The starting design is a 65-residue helical minibinder set against ribonuclease H from Nitrospirota, an enzyme that cleaves the RNA strand of RNA–DNA hybrids. The structures described here are computed, and every effect on binding is a prediction drawn from how the modelled interface was rated, with nothing measured.

Target sequence: MNGGCVQIYTDGSCLGNPGPGGWAYIIHDGEQRREGWGHCPDTTNNRMEMTAAIEALRVLPPSQSIVLHSDSQLLIKTMTLGWKRNKNHDLWAVLDQLAGRHQISWQWVRGHNGHPENEACDALAQRAASQGFRPRETEVP

Starting design: QLSEAEQDELLFERVREFARTGDESVRLDLIDQLEWRIKMYRRRGNTRMLAVMESAFERFQEHLQ

Predicted structure:
Amino acid sequence: MNGGCVQIYTDGSCLGNPGPGGWAYIIHDGEQRREGWGHCPDTTNNRMEMTAAIEALRVLPPSQSIVLHSDSQLLIKTMTLGWKRNKNHDLWAVLDQLAGRHQISWQWVRGHNGHPENEACDALAQRAASQGFRPRETEVP
Amino acid sequence: QLSEAEQDELLFERVREFARTGDESVRLDLIDQLEWRIKMYRRRGNTRMLAVMESAFERFQEHLQ
């Protein structure tokens, strides 16, 4: 009965931890597919995973029903189980604000399963981290 | 200055120390470092080190439950 849910796939990449990183998302909204990614020259893996989710939620109109997929247990369990937030308070504050505008099912995916869109997101995030190229602005309505 | 193997060994020691002490101040950093290494070894196709890191993360998570 979730035929109207927006599907979000996110991933982060970091060449060192800390080090240069990248983030990416893929959004399925009906028949529309949208991508986004970006580079950060000095960051951590966790910050890139969080930024991917933040940037995906930022481009959506409010009050969406969302299934968000991530291979980050730190992100998923913090949002679903309330794990303690000892770092990255700046990003957690933004994420809470954006997530509060929607109804989100936070779904962890094991990287081993190789879900096609998770793999596509991983490739985008890695390219962003490695090459520092400008984000490709795919259509956001 | 430490080699990758030496850095991994230090991470394992920190995970074992966390298991003994329950020092919550390091928990987030350990999760971040373990997850990053899992992703790194997966991307490189290093199945041996991937299995090692996944096992370490699984044991670490048992202490969080």
């Amino acid at each position: 009965m979730n035929g109207g849910c927006v599907q979000i796939y996110t991933d982060g990449s970091c060449l060192g931890n800390p080090g240069p990183g990248g983030w990416a998302y893929i959004i399925h909204d009906g028949e529309q597919r949208r991508e986004g990614w970006g580079h950060c020259p000095d960051t951590t893996n966790n910050r890139m995973e969080m930024t991917a989710a933040i940037e995906a939620l930022r481009v959506l109109p409010p009050s969406q029903s969302i299934v968000l997929h991530s291979d980050s247990q730190l992100l998923i369990k913090t949002m679903t189980l309330g794990w303690k937030r000892n770092k990255n308070h700046d990003l957690w504050a933004v994420l809470d604000q954006l997530a509060g505008r929607h109804q989100i099912s936070w779904q962890w995916v094991r990287g081993h399963n190789g879900h096609p869109e998770n793999e596509a997101c991983d490739a985008l995030a890695q390219r962003a981290a490695s090459q520092g190229f400008r984000p490709r602005e795919t259509e956001v309505p | 200055q430490l080699s990758e193997a030496e850095q991994d060994e230090l991470l394992f020691e920190r995970v074992r120390e966390f298991a003994r002490t329950g020092d919550e101040s390091v928990r987030l950093d350990l999760i971040d470092q373990l997850e990053w290494r899992i992703k790194m070894y997966r991307r490189r196709g290093n199945t041996r080190m991937l299995a090692v890191m996944e096992s370490a993360f699984e044991r670490f998570q048992e202490h969080l439950q």

The binder lays its second helix across the target. Toward one end, its Leu28 and Ile31 rest on the target's Leu74, with Ile31 also reaching Trp83. Along the middle, binder residues Asp32, Glu35 and Trp36 meet the target around Asn17, Asn45 and Gln73. Farther on, Lys39 faces a cluster of acidic target residues, and Arg42 lies against the loop carrying His112. From the third helix, Phe57 and Gln61 touch the target's Gln73. Each design below mutates one binder residue and is compared with the parent sequence, meaning the best design up to that point.

The first design carries V52I, and its predicted effect is neutral. Neither valine nor the slightly larger isoleucine makes steady contact with the target from this third-helix position. Elsewhere, the salt bridge from binder Asp29 to target Lys87 disappears at no evident cost. The parent sequence is unchanged.

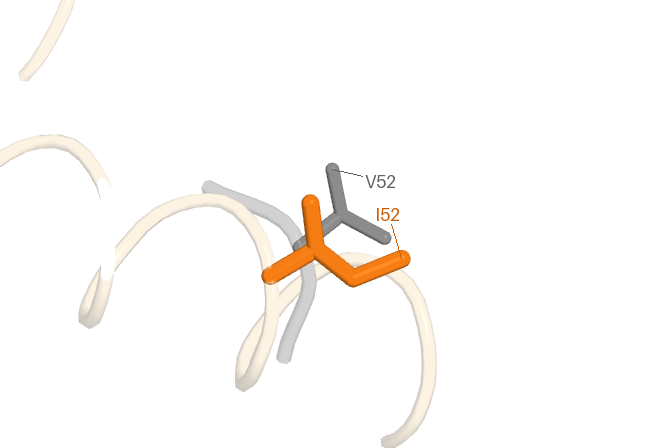
V52I, with no target residue near enough to draw; in the close-ups the old side chain is gray, the new one orange and target residues blue. These views use one predicted model apiece and draw its polar contacts as dashes; the description keeps to bonds found in a majority of the models.

For K39E, the predicted effect is strongly negative. Lys39 forms salt bridges with the target's Asp11, Glu49 and Asp71 and hydrogen bonds to the backbone of Gly12. With glutamate, the binder can no longer be placed with confidence. The likely cause is that a positive charge well suited to this cluster of carboxylates gives way to one they repel.

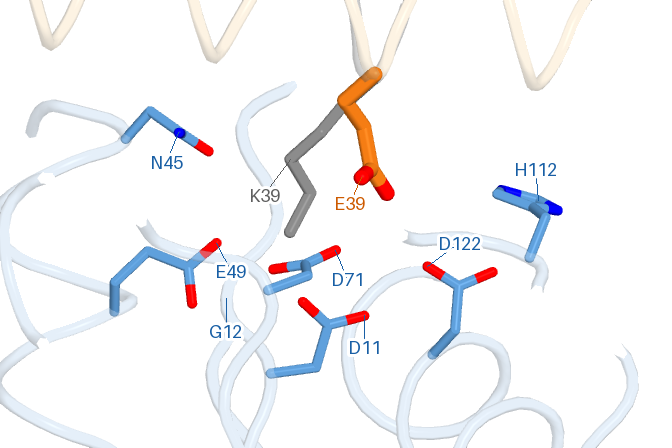
K39E beside target residues including Asp11, Gly12, Glu49 and Asp71.

Q61F, in the third helix, has a positive predicted effect. Gln61 hydrogen bonds to the target's Gln73 and Lys77, whereas Phe61 has no steady target contact, and binder Leu64 also loses its packing on target Trp83. The contacts therefore do not explain the gain. Q61F is carried forward in the new parent sequence.

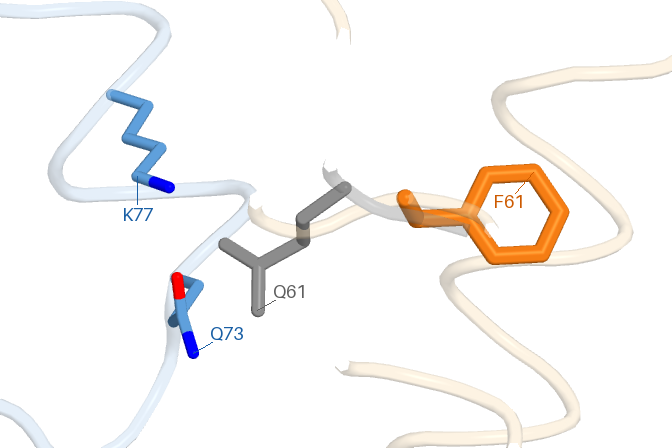
Q61F with the target's Gln73 and Lys77.

With R27I, the predicted effect is negligible. In the current parent sequence, Arg27 only grazes the target's Trp83, and isoleucine makes no lasting contact. Binder Glu24 gains a salt bridge to target Lys84 and binder Leu64 returns to Trp83, but these peripheral shifts bring no net advantage, and Arg27 stays.

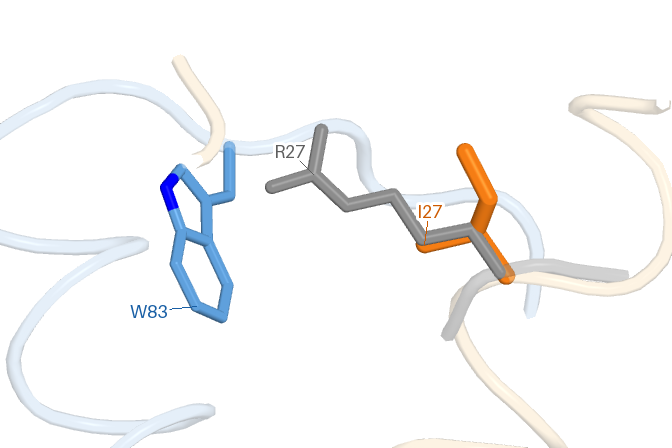
R27I near the target's Trp83.

The predicted effect of V26T is neutral. Although it belongs to the second helix, position 26 does not engage the target with either residue. Replacing a methyl group with a hydroxyl appears to matter little here, and the mutation is not kept.

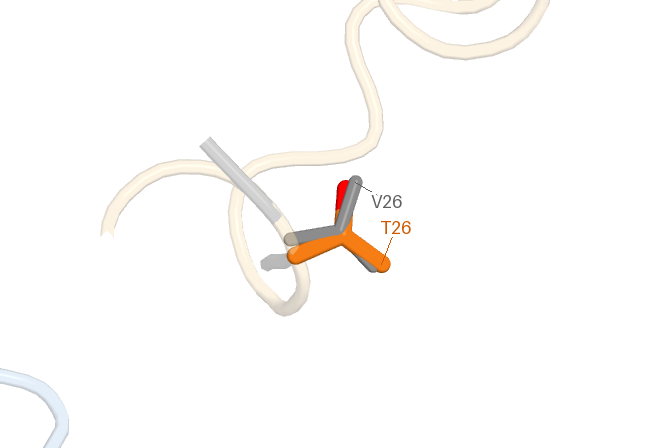
V26T, with no target residue close enough to be drawn.

F57Q gives a negative predicted effect. The ring of Phe57 packs against the target's Gln73, which the replacement glutamine hardly reaches. Binder Phe61 now contacts Gln73 without making up the difference. A broad, flat hydrophobic side chain probably covers this surface better than a flexible polar one.

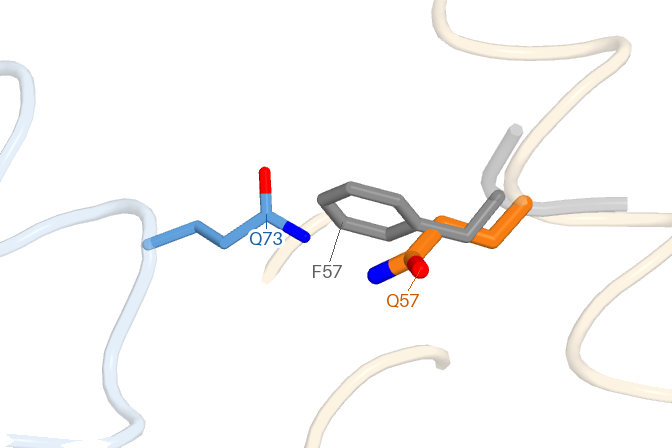
F57Q beside the target's Gln73.

In the design with W36F, the predicted effect is neutral. Trp36 lies on the target's Gly16, Asn17 and Asn45 and hydrogen bonds to the backbone of Cys14. Phenylalanine cannot form that bond, but it keeps the packing and also lies against Cys14. The aromatic surface thus seems to matter more than the indole nitrogen. The parent sequence retains tryptophan.

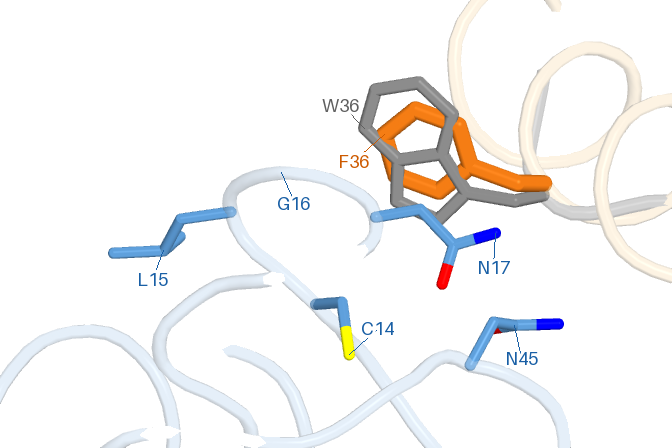
W36F with the target's Cys14, Leu15, Gly16, Asn17 and Asn45.

The predicted effect of E35R is strongly negative. Glu35 packs on the target's Ser72 and Gln73 and hydrogen bonds to the backbone of Gln73 and Leu74, and the arginine design yields no reliable binding position. A carboxylate readily accepts hydrogen bonds from backbone NH groups. Arginine, a bulkier donor of opposite charge, presumably cannot take over that role.

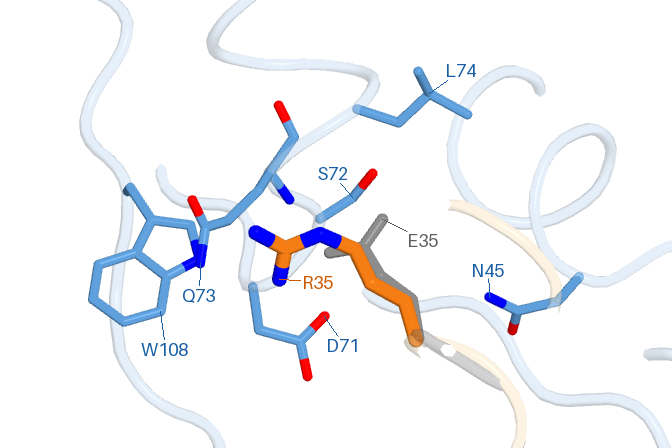
E35R laid onto the parent's pose, with target residues including Asp71, Ser72, Gln73 and Leu74.

W36L has a predicted effect that is negative and large. Leucine still touches the target's Asn17 and Asn45, but loses the contacts that tryptophan makes with Cys14 and Gly16. Since phenylalanine is tolerated, the missing hydrogen bond is unlikely to be the main cause. The site appears to need a flat ring that can lie along the target's backbone, which a glycine leaves exposed.

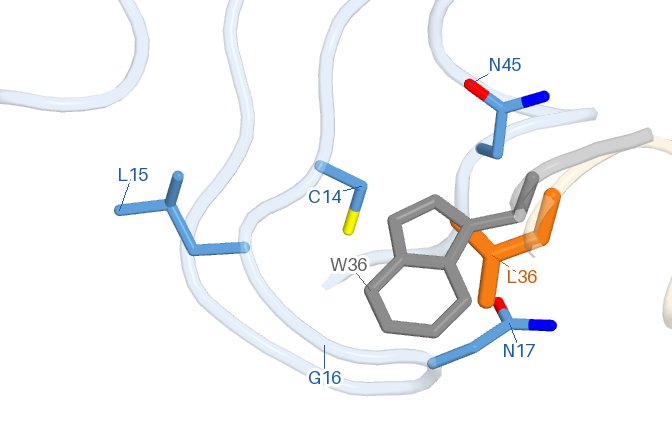
W36L with the target's Cys14, Leu15, Gly16, Asn17 and Asn45.

For K39V, the predicted effect is sharply negative. Short, uncharged valine gives up lysine's salt bridges and its hydrogen bond to target Gly12, leaving only a glancing contact with Asp71. Valine brings no charge repulsion, so this design and K39E together suggest that the acidic cluster needs a positive charge on a long side chain.

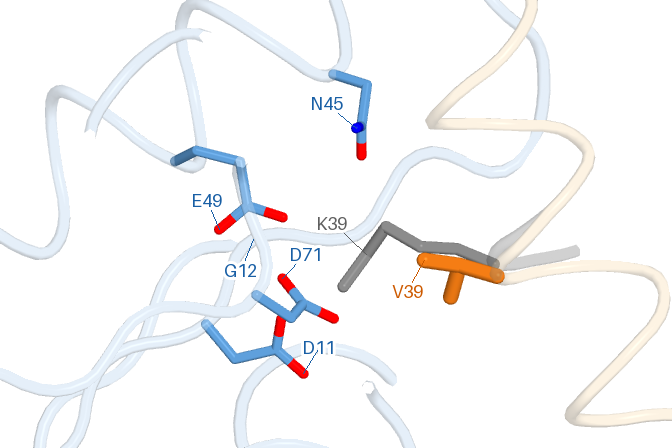
K39V with the target's Asp11, Gly12, Asn45, Glu49 and Asp71.

Shortening the side chain by one carbon with E35D produces a negative predicted effect. Aspartate keeps the hydrogen bond to the backbone of target Leu74, but loses the one to Gln73 and the packing on Ser72 and Gln73. The penalty is smaller than for arginine, which suggests that the carboxylate does part of the work and glutamate's reach does the rest.

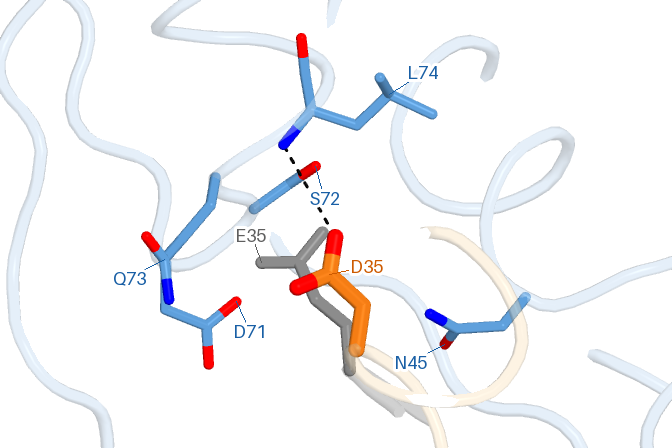
E35D with target residues including Ser72, Gln73 and Leu74.

When F57N is introduced, the predicted effect is negative. Like glutamine before it, asparagine scarcely contacts the target's Gln73, on which phenylalanine rests. The agreement between these amides supports a preference for a large nonpolar side chain, though it does not show whether an aromatic ring is required.

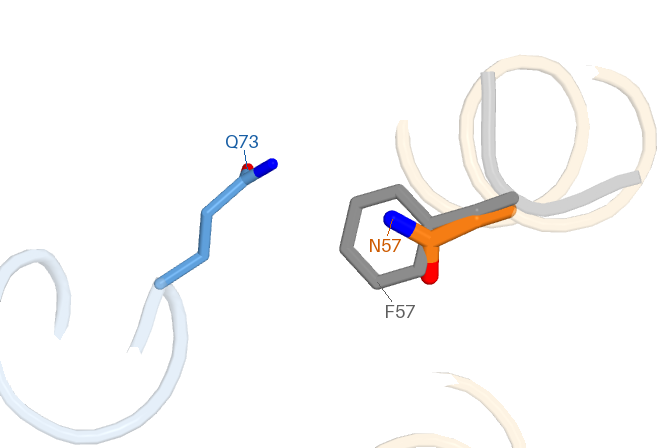
F57N beside the target's Gln73.

E54I, also in the third helix, leaves the predicted effect near neutral. Glu54 forms a salt bridge with the target's Arg110, while isoleucine has no persistent partner, and binder Arg42 loses its hydrogen bond to the backbone of target Gly111. Both interactions seem dispensable, perhaps because water competes well for polar groups at the rim of an interface. Glu54 remains.

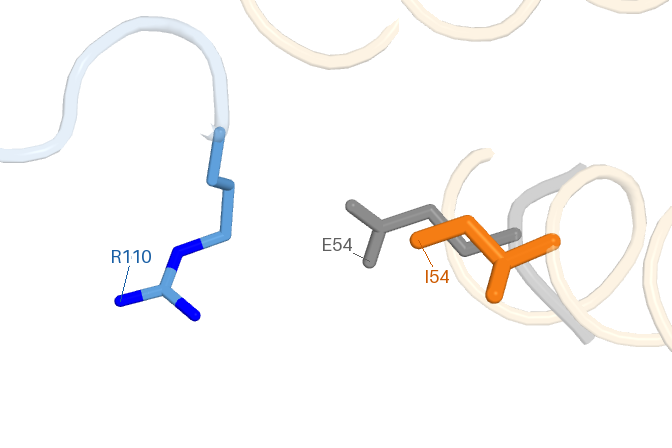
E54I near the target's Arg110.

The design bearing I31T shows a negative predicted effect. Threonine packs on the target's Leu74 and Trp83 just as isoleucine does, and binder Phe61 gains contact with Trp83, so the list of partners does not account for the loss. Plausibly, the smaller side chain fills this hydrophobic patch less well and places a hydroxyl against it.

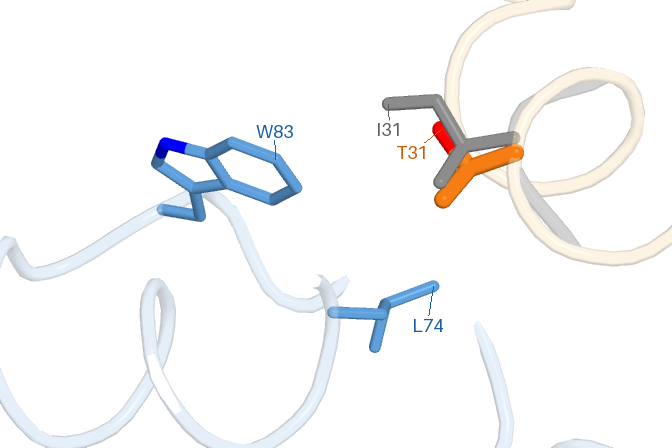
I31T with the target's Leu74 and Trp83.

With R42Q, the predicted effect is neither positive nor negative. Arg42 packs on the target's Gly111 and His112 and hydrogen bonds to the Gly111 backbone, but it also sits near the like charge of Arg110. Glutamine retains only the packing on His112. Lost contacts and relieved repulsion may offset each other, and the parent sequence keeps arginine.

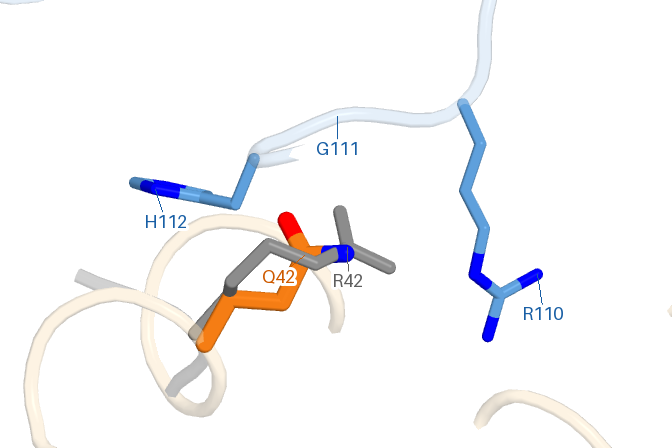
R42Q with the target's Arg110, Gly111 and His112.

The predicted effect of L28E is positive. In the parent sequence, Leu28 packs on the target's Leu74 and Asn86. Glutamate preserves the contact with Leu74, packs on Lys87, and hydrogen bonds to the backbone of Asn86 and Lys87 as well as to Asn88 and Trp92. Binder Asp32 also gains a hydrogen bond to target Thr44. This loop apparently offers donors that leucine cannot use, and glutamate can reach them while its methylene groups maintain some packing. L28E joins Q61F in the parent sequence.

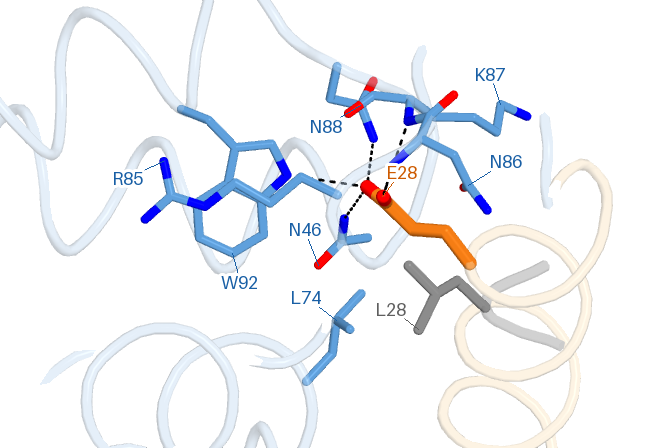
L28E with target residues including Leu74, Asn86, Lys87, Asn88 and Trp92.

Tested on this new parent sequence, V26T has a neutral predicted effect. As before, neither valine nor threonine has a steady partner on the target, and valine is retained.

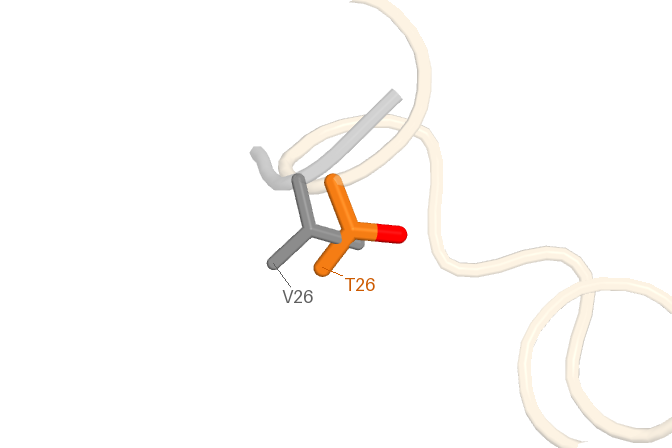
V26T in the L28E + Q61F background, with no target residue near enough to draw.

The best design overall is L28E + Q61F. Relative to the start, the predicted effect of the pair is strongly positive, and the interface is modelled with confidence.

Final design: QLSEAEQDELLFERVREFARTGDESVREDLIDQLEWRIKMYRRRGNTRMLAVMESAFERFFEHLQ

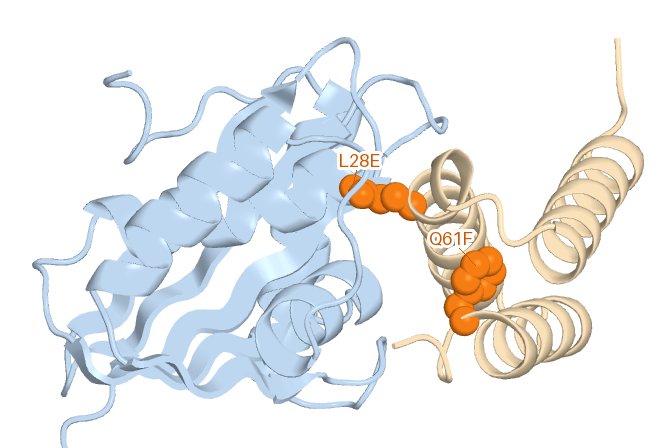
The final complex, with the target in pale blue, the binder in pale orange and the side chains changed by L28E + Q61F as orange spheres.

The predictions favor a binder whose second helix carries most of the interface. Position 39 calls for lysine's long, positive side chain against the target's Asp11, Glu49 and Asp71. Position 35 prefers glutamate, long enough to reach the backbone of target Gln73 and Leu74, and position 36 wants an aromatic ring, tryptophan or phenylalanine, over target Cys14 to Asn17. Glutamate is favored over leucine at position 28, where it meets the donors of the target's Asn86–Asn88 loop and Trp92. Hydrophobic support comes from binder Ile31 on target Leu74 and Trp83, and from binder Phe57 on target Gln73. Phenylalanine is also preferred at position 61, for reasons the contacts leave open, while positions 26, 27, 42, 52 and 54 tolerate the mutations tried. The changes to avoid, by these predictions, are reversing the charge or shortening the side chain at 35 or 39, removing the ring at 36, and placing smaller polar residues at 31 or 57.